Changing a nanobody against a Shewanella Secretin/TonB short N-terminal domain-containing protein

The target is a Secretin/TonB short N-terminal domain-containing protein from Shewanella, possibly a single domain of it: MKDDTVKNIAGILLLLSLTACNSNTQTPVSSDRCDVSSDYQLDFQRLDETLQQIAHGSGCFIEADLNEIGAVKPNAVIGRYSVLQAVEQAIAGKGLTVKRDKQNGLTISKA

The starting nanobody, numbered sequentially along its chain: EVQLVESGGGLVQPGGSLRLSCAASDYTFSRYDMGWYRQAPGKGREFVAAIETSGITKYADSVKGRFTISRDNSKNTVYLQMNSLRAEDTAVYYCAAFFSGNYFLRYWGQGTQVTVSS

In silico complex, binder last:
């Protein structure tokens, strides 16, 4: 029986695991789309534009009320970050918080 | 910052119709997917309908066949035609704007009351 505890994932068999009859060793990929890293080069004057670029195509659902926070001037997000880290960088020191509120989901609100 | 102003709400009898409008102030209206949400007293805000910049529409199951969303980019306006109204459609209706594919990053209007009552 193959061991799926290899931290580098045995990618198994992710879709493949649907063929495993009654075996107990799945590839437990708990990868949250908000933990996927990308290279960013974002230096907008408005947080709404920065968040749109962070969220676009990521599979991480970023929830926020843009009437309240869209005009905040974000920090630049330049470099390699996960989606969550990119949001954290953008809002640091701006009186805002971000939290995971479900699988593949973040919510930004005033602190 | 986009500003959204809803209009067209009111009191209507069951089986009646209303047409809601939402005018957007942003010169880049054509960049936004638009949607309607509603909130009944004591409940959370729920999705009603959306229309993408491409014209593709989506509806909550509870309104399919009765409500129609449309947009007119030349007037920066999205509409919700509501037919065959029922008491359970009573709510404050909110317009929302979001960039394509980002249903959760939203600008909201102030809301317009729809009351369906005999």
């Amino acid at each position: 029986m193959k061991d799926d505890t290899v931290k580098n994932i045995a990618g198994i068999l992710l879709l493949l695991s649907l063929t495993a009859c009654n075996s107990n060793t799945q590839t437990p990929v708990s990868s949250d789309r908000c933990d996927v890293s990308s290279d960013y080069q974002l230096d907008f004057q408005r947080l709404d534009e920065t968040l749109q670029q962070i969220a676009h195509g990521s599979g991480c659902f970023i929830e926020a009320d843009l009437n309240e926070i869209g005009a905040v001037k974000p920090n630049a997000v330049i470099g390699r970050y996960s989606v969550l880290q990119a949001v954290e960088q953008a809002i640091a020191g701006k009186g805002l918080t971000v939290k995971r509120d479900k699988q593949n989901g973040l919510t930004i609100s005033k602190a | 910052e986009v500003q959204l102003v809803e209009s067209g709400g009111g009191l209507v009898q069951p089986g009646g119709s209303l047409r809601l409008s939402c005018a957007a102030s942003d010169y880049t209206f054509s960049r936004y997917d638009m949607g309607w949400y509603r909130q009944a007293p004591g409940k959370g805000r729920e999705f009603v309908a959306a229309i993408e910049t491409s014209g593709i529409t989506k509806y909550a199951d509870s309104v399919k066949g009765r409500f129609t969303i449309s947009r007119d980019n030349s007037k920066n306006t999205v509409y919700l035609q509501m037919n065959s109204l029922r008491a359970e459609d009573t709510a404050v209706y909110y317009c929302a704007a979001f960039f394509s594919g980002n249903y959760f990053l939203r600008y909201w209007g102030q809301g317009t009351q729809v009351t369906v009552s005999s």

Nothing here comes from experiment; structures and binding effects alike are computational predictions.

The first round swaps in Y107F, in the nanobody's CDR3, and is predicted to leave an equally good binder. Tyr107 lies against the target's Asp48 and Leu66 and hydrogen bonds to Asp48. Phe keeps the ring contacts without the bond, so the hydroxyl seems to add little. The starting design remains the current lead.

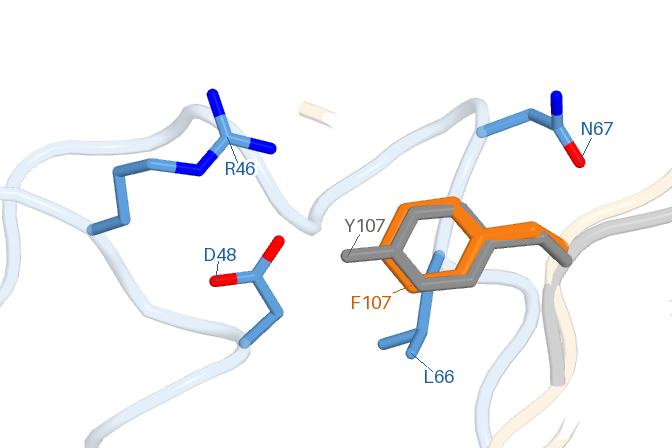
Y107F near target Asp48 and Leu66, with the old side chain gray, the new one orange and target residues blue. Dashes in these pictures mark polar contacts in a single prediction; the discussion ignores those that don't recur across predictions.

Next, L105V pushes predicted binding sharply downward. The binder's Leu105 sits among target Leu51, Gln52, Ile62, Ala64 and Leu66, a mostly hydrophobic patch where helix meets strand. With Val, the complex can no longer be modelled reliably. The shorter, beta-branched side chain probably cannot fill that space, and Leu stays.

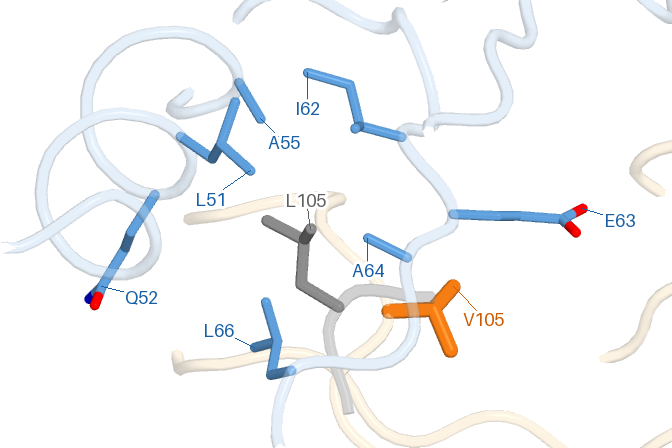
L105V among target Leu51, Gln52, Ile62, Ala64 and Leu66.

Relative to the current lead, F104N seems in the model to disfavor complex formation. The binder's Phe104 rests on target Phe61 and Glu63, while its backbone hydrogen bonds to Ala64. The Asn variant has no dependable placement, so what it loses is uncertain, though a polar amide may be a poor neighbor for Phe61. It is dropped.

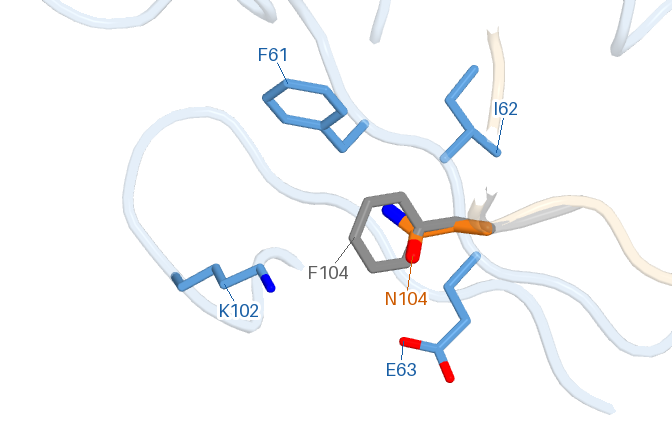
F104N beside target Phe61, Ile62 and Glu63.

Grafting N102S, F104S, R106Y and Y107S together onto the current lead greatly loosens its predicted grip. Binder Asn102 only grazes the target, but the other changes remove the rings at 104 and 107 and Arg106's salt bridge to target Glu63. No trustworthy complex emerges, and the blame cannot be divided. All are discarded.

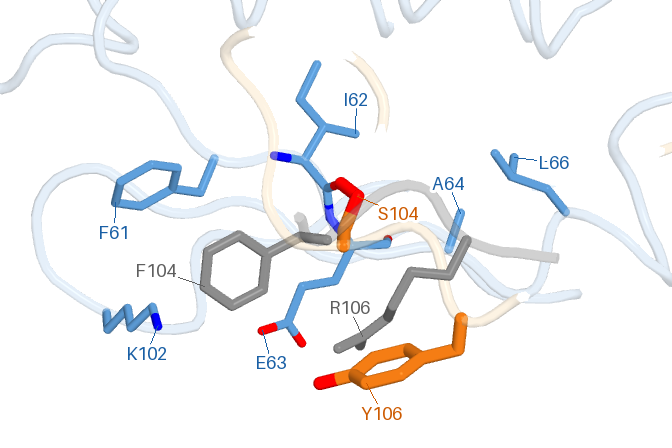
R106Y and F104S near target Phe61, Glu63, Ala64 and Leu66.

For Y107W, the computed result is a gain in binding. Like Phe, Trp gives up the hydrogen bond to target Asp48 while staying against Asp48 and Leu66. Its broader ring plausibly covers more of that surface, suggesting that area matters more here than a hydroxyl. This variant becomes the current lead.

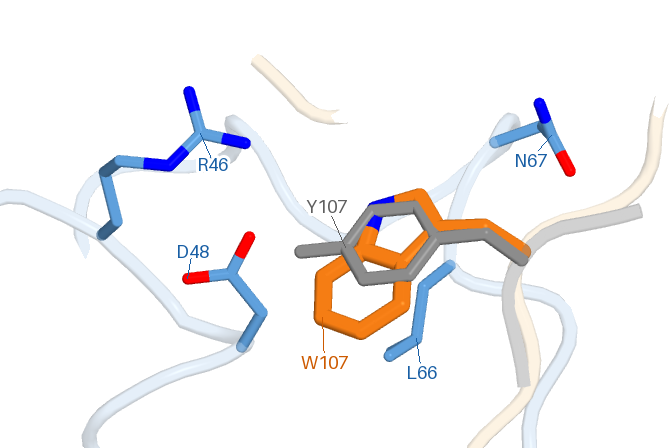
Y107W beside target Asp48 and Leu66.

Swapping in R106K is expected to leave a weaker binder. Both residues make backbone hydrogen bonds to target Ala64 and Leu66, but only Arg forms the salt bridge with Glu63. Lys keeps the charge, so the reach and shape of the guanidinium group probably matter. Arg is retained.

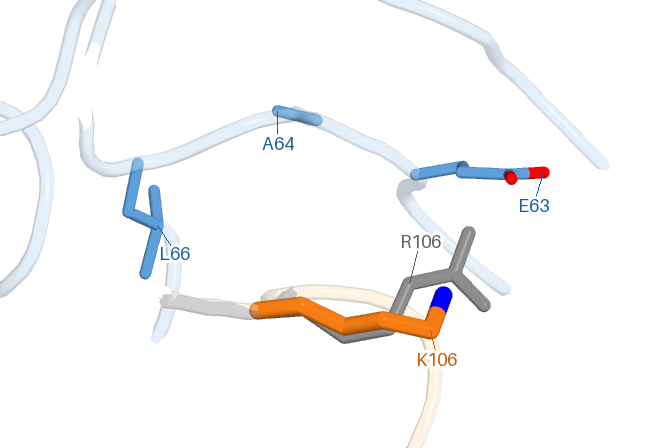
R106K near target Glu63, Ala64 and Leu66.

The following round, Y103P, pushes predicted binding upward. Neither Tyr nor Pro holds a lasting contact with the target here, so contacts do not explain the gain. Proline may stiffen CDR3 in a useful shape just before the stretch that pairs with the target's backbone. Pro103 joins the current lead.

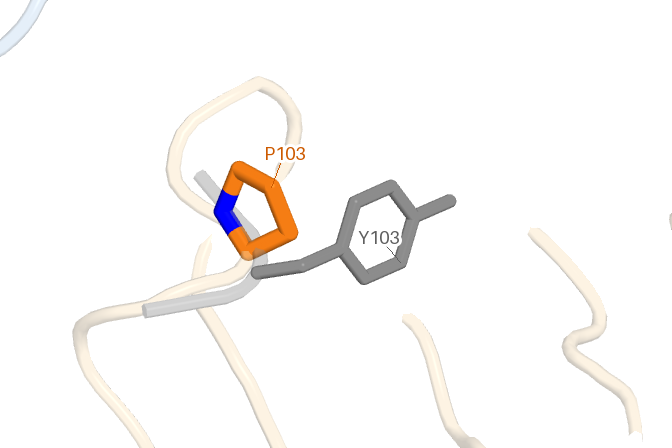
Y103P, with no target residue close enough to be drawn.

In the model, F104Y seems to leave complex formation unaffected. Tyr lies on target Phe61 and Glu63 as Phe does and keeps the backbone bond to Ala64. Its hydroxyl finds no new partner, and the current lead keeps Phe.

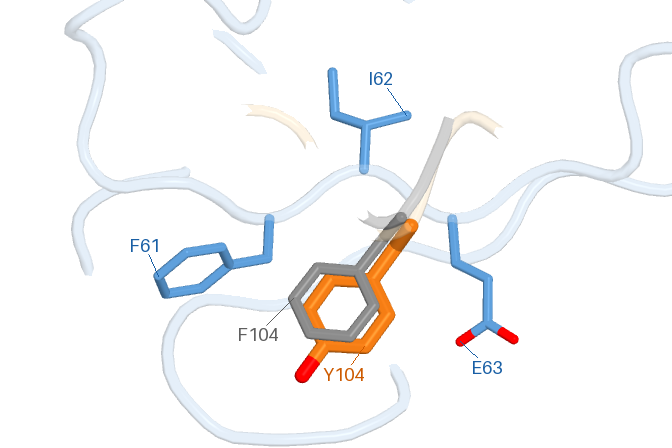
F104Y beside target Phe61, Ile62 and Glu63.

Grafting on S100L, N102M, F104W and L105Q severely weakens the predicted grip, and no reliable complex is found. Binder positions 100 and 102 had only skimmed the target around Gln52 and His56. Putting polar Gln where Leu105 meets target Leu51, Ile62 and Leu66 is the likeliest cause, although the bulkier residues nearby could contribute. None is kept.

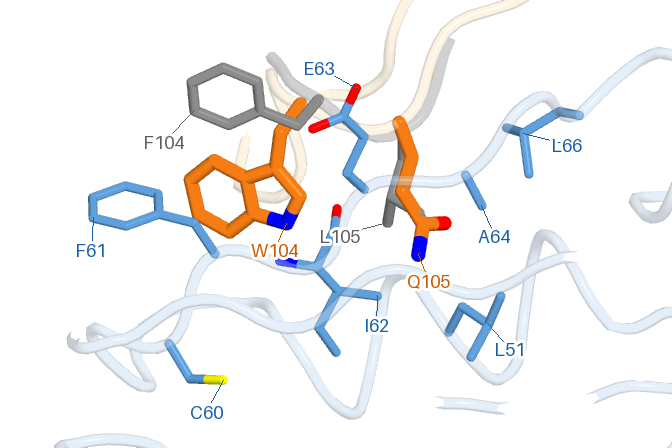
F104W and L105Q, laid onto the earlier design's pose, near target Leu51, Phe61, Ile62 and Leu66.

The variant combining N102V, F104G and R106K shows a computed gain over the current lead. Val102 settles against target His56, which Asn only brushed. Gly104 gives up the ring contacts with Phe61 and Glu63 but keeps the backbone bond to Ala64, and binder Leu105 now touches Ala64 too. Lys106 again lacks the salt bridge. Since R106K hurt by itself, the benefit presumably comes from Val102, Gly104 or both, and a ring at 104 is evidently dispensable in this setting. All three carry forward.

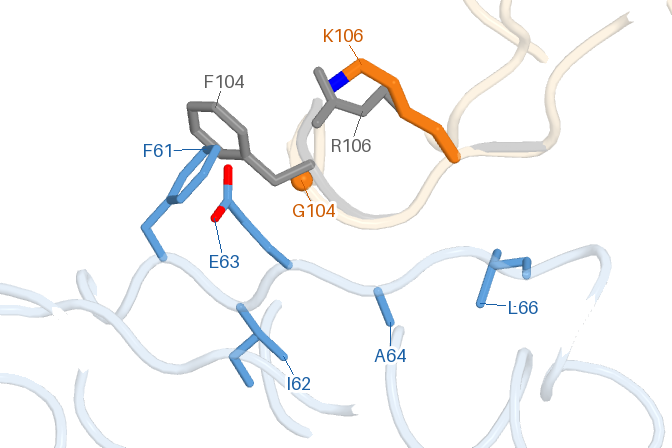
R106K and F104G near target Phe61, Glu63, Ala64 and Leu66.

Swapping in K106N is predicted to leave a much weaker binder. The backbone bonds to target Ala64 and Leu66 survive, but the nanobody shifts on the target. Even without a salt bridge, a long, positive side chain may suit the neighborhood of Glu63 better than a short, neutral one. Lys stays.

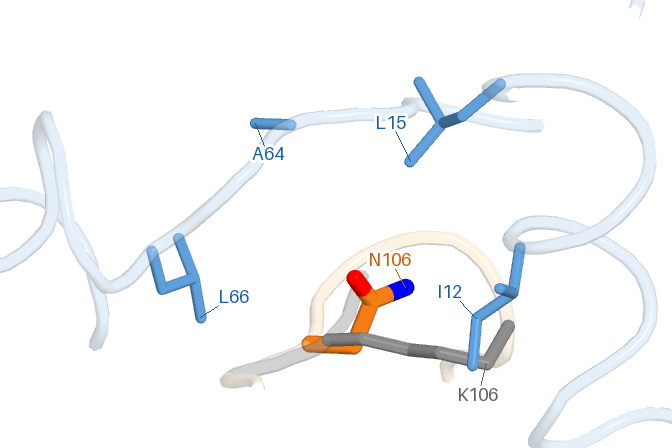
K106N, with the old binder laid onto the new pose, near target Ile12, Leu15, Ala64 and Leu66.

At the same position, K106Y pushes modelled binding downward. Tyr keeps the backbone bonds and leans on target Ala64 and Asp65, while the binder moves and its Phe99 reaches Leu66. These added contacts apparently do not repay the lost charge or the altered fit, and the change is rejected.

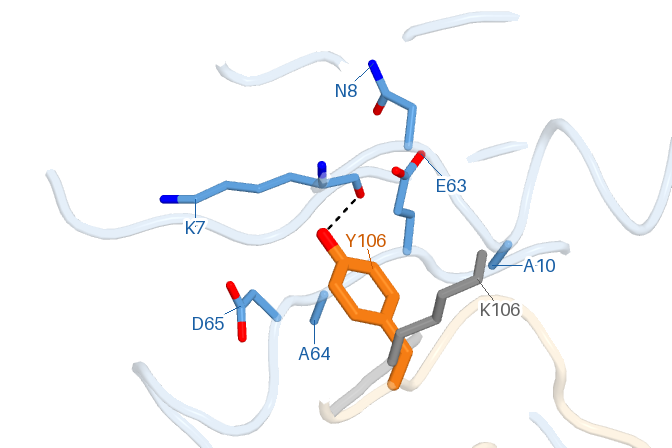
K106Y, with the old binder laid onto the new pose, near target Glu63, Ala64 and Asp65.

Relative to the current lead, S100N appears to leave predicted complex formation much as it was. Ser and Asn, both small and polar, only brush target His56 at the rim of the site. Binder Leu105 picks up Gln52 with no evident benefit, and Ser100 remains.

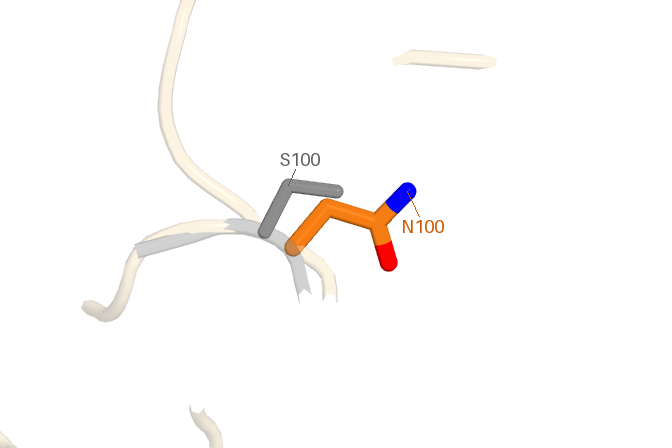
S100N, with no target residue close enough to be drawn.

Grafting R31T, F98H, F99V and K106R onto the current lead improves its predicted grip. In CDR1, Thr31 loses what had become a faint contact with target Glu49, while CDR3 position 98 has no lasting contact either way. Val99 largely withdraws from target Gln52, which binder Val102 and Leu105 now touch. Arg106 restores the salt bridge to Glu63, a likely contributor given the earlier comparison with Lys, though no change is isolated here. This becomes the current lead.

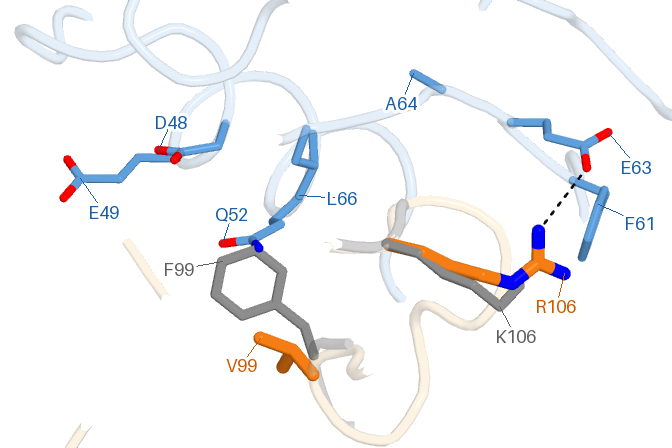
K106R and F99V near target Gln52, Glu63, Ala64 and Leu66.

With G101I, L105S and W107F together, the computed result is a large loss, and the binder's placement becomes uncertain. Ser is too small and polar to replace Leu105 in the target's hydrophobic patch, and Phe offers Asp48 and Leu66 less ring than Trp. Ile also adds bulk where Gly101 skirted target His56. Any of these could contribute, and all are dropped.

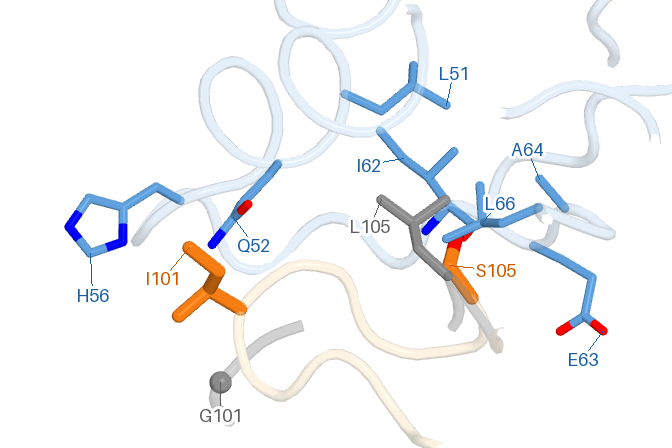
L105S and G101I near target Leu51, His56, Ile62 and Leu66.

Swapping in V99F, R106L and W107Y is expected to leave a weaker binder. The nanobody shifts, with its Phe99 meeting target His56 and its Glu1 meeting Arg46, and Tyr107 regains the hydrogen bond to Asp48. Leu106 keeps the backbone bonds but cannot form a salt bridge with Glu63. Losing that bridge and the larger ring probably outweighs the additions, so the current lead stands.

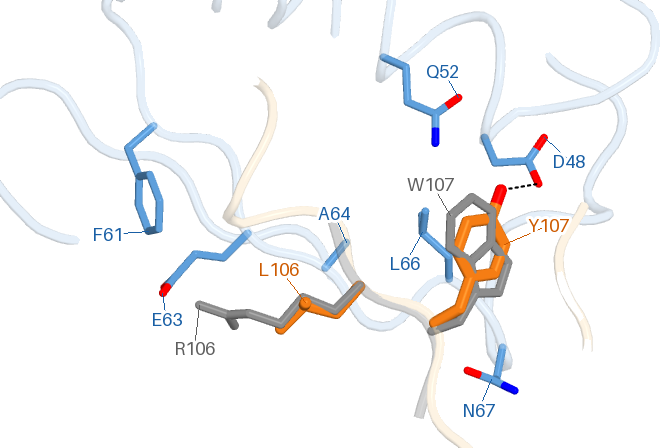
R106L and W107Y near target Asp48, Glu63, Ala64 and Leu66.

The best design overall carries R31T, F98H, F99V, N102V, Y103P, F104G and Y107W. It is predicted to bind far better than the start, with a confidently modelled interface: EVQLVESGGGLVQPGGSLRLSCAASDYTFSTYDMGWYRQAPGKGREFVAAIETSGITKYADSVKGRFTISRDNSKNTVYLQMNSLRAEDTAVYYCAAHVSGVPGLRWWGQGTQVTVSS

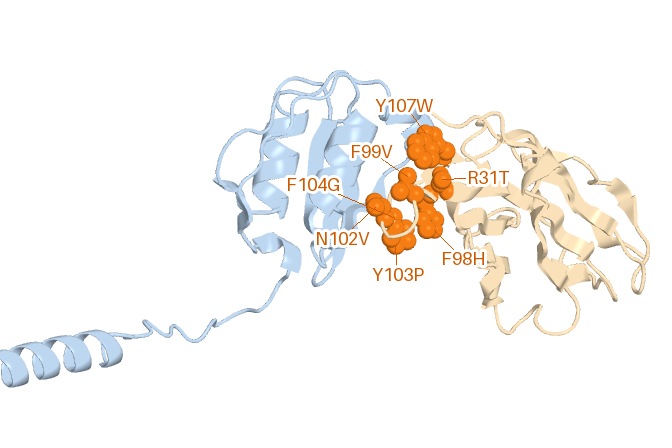
The final complex, with the target pale blue, the binder pale orange and side chains that differ from the start as orange spheres.

For this target, the predictions favor a CDR3 whose backbone at 104 and 106 hydrogen bonds to target Ala64 and Leu66. Its side chains should include Leu105 for the patch around Leu51, Ile62 and Leu66, Arg106 to reach Glu63, and a broad ring, preferably Trp107, over Asp48 and Leu66. Pro103 helps, perhaps by shaping the loop, and in the final model it rests on target Phe61. Val102, against Gln52 and His56, and Gly104 are supported only in combination. From the framework, Trp108 meets target Asp65 and Asn67, and Glu1 forms a salt bridge with Arg46, though neither was varied. The predictions argue against a shorter or polar residue at 105, an uncharged one at 106, Asn at 104, and trading Trp107 for a hydrogen bond to Asp48.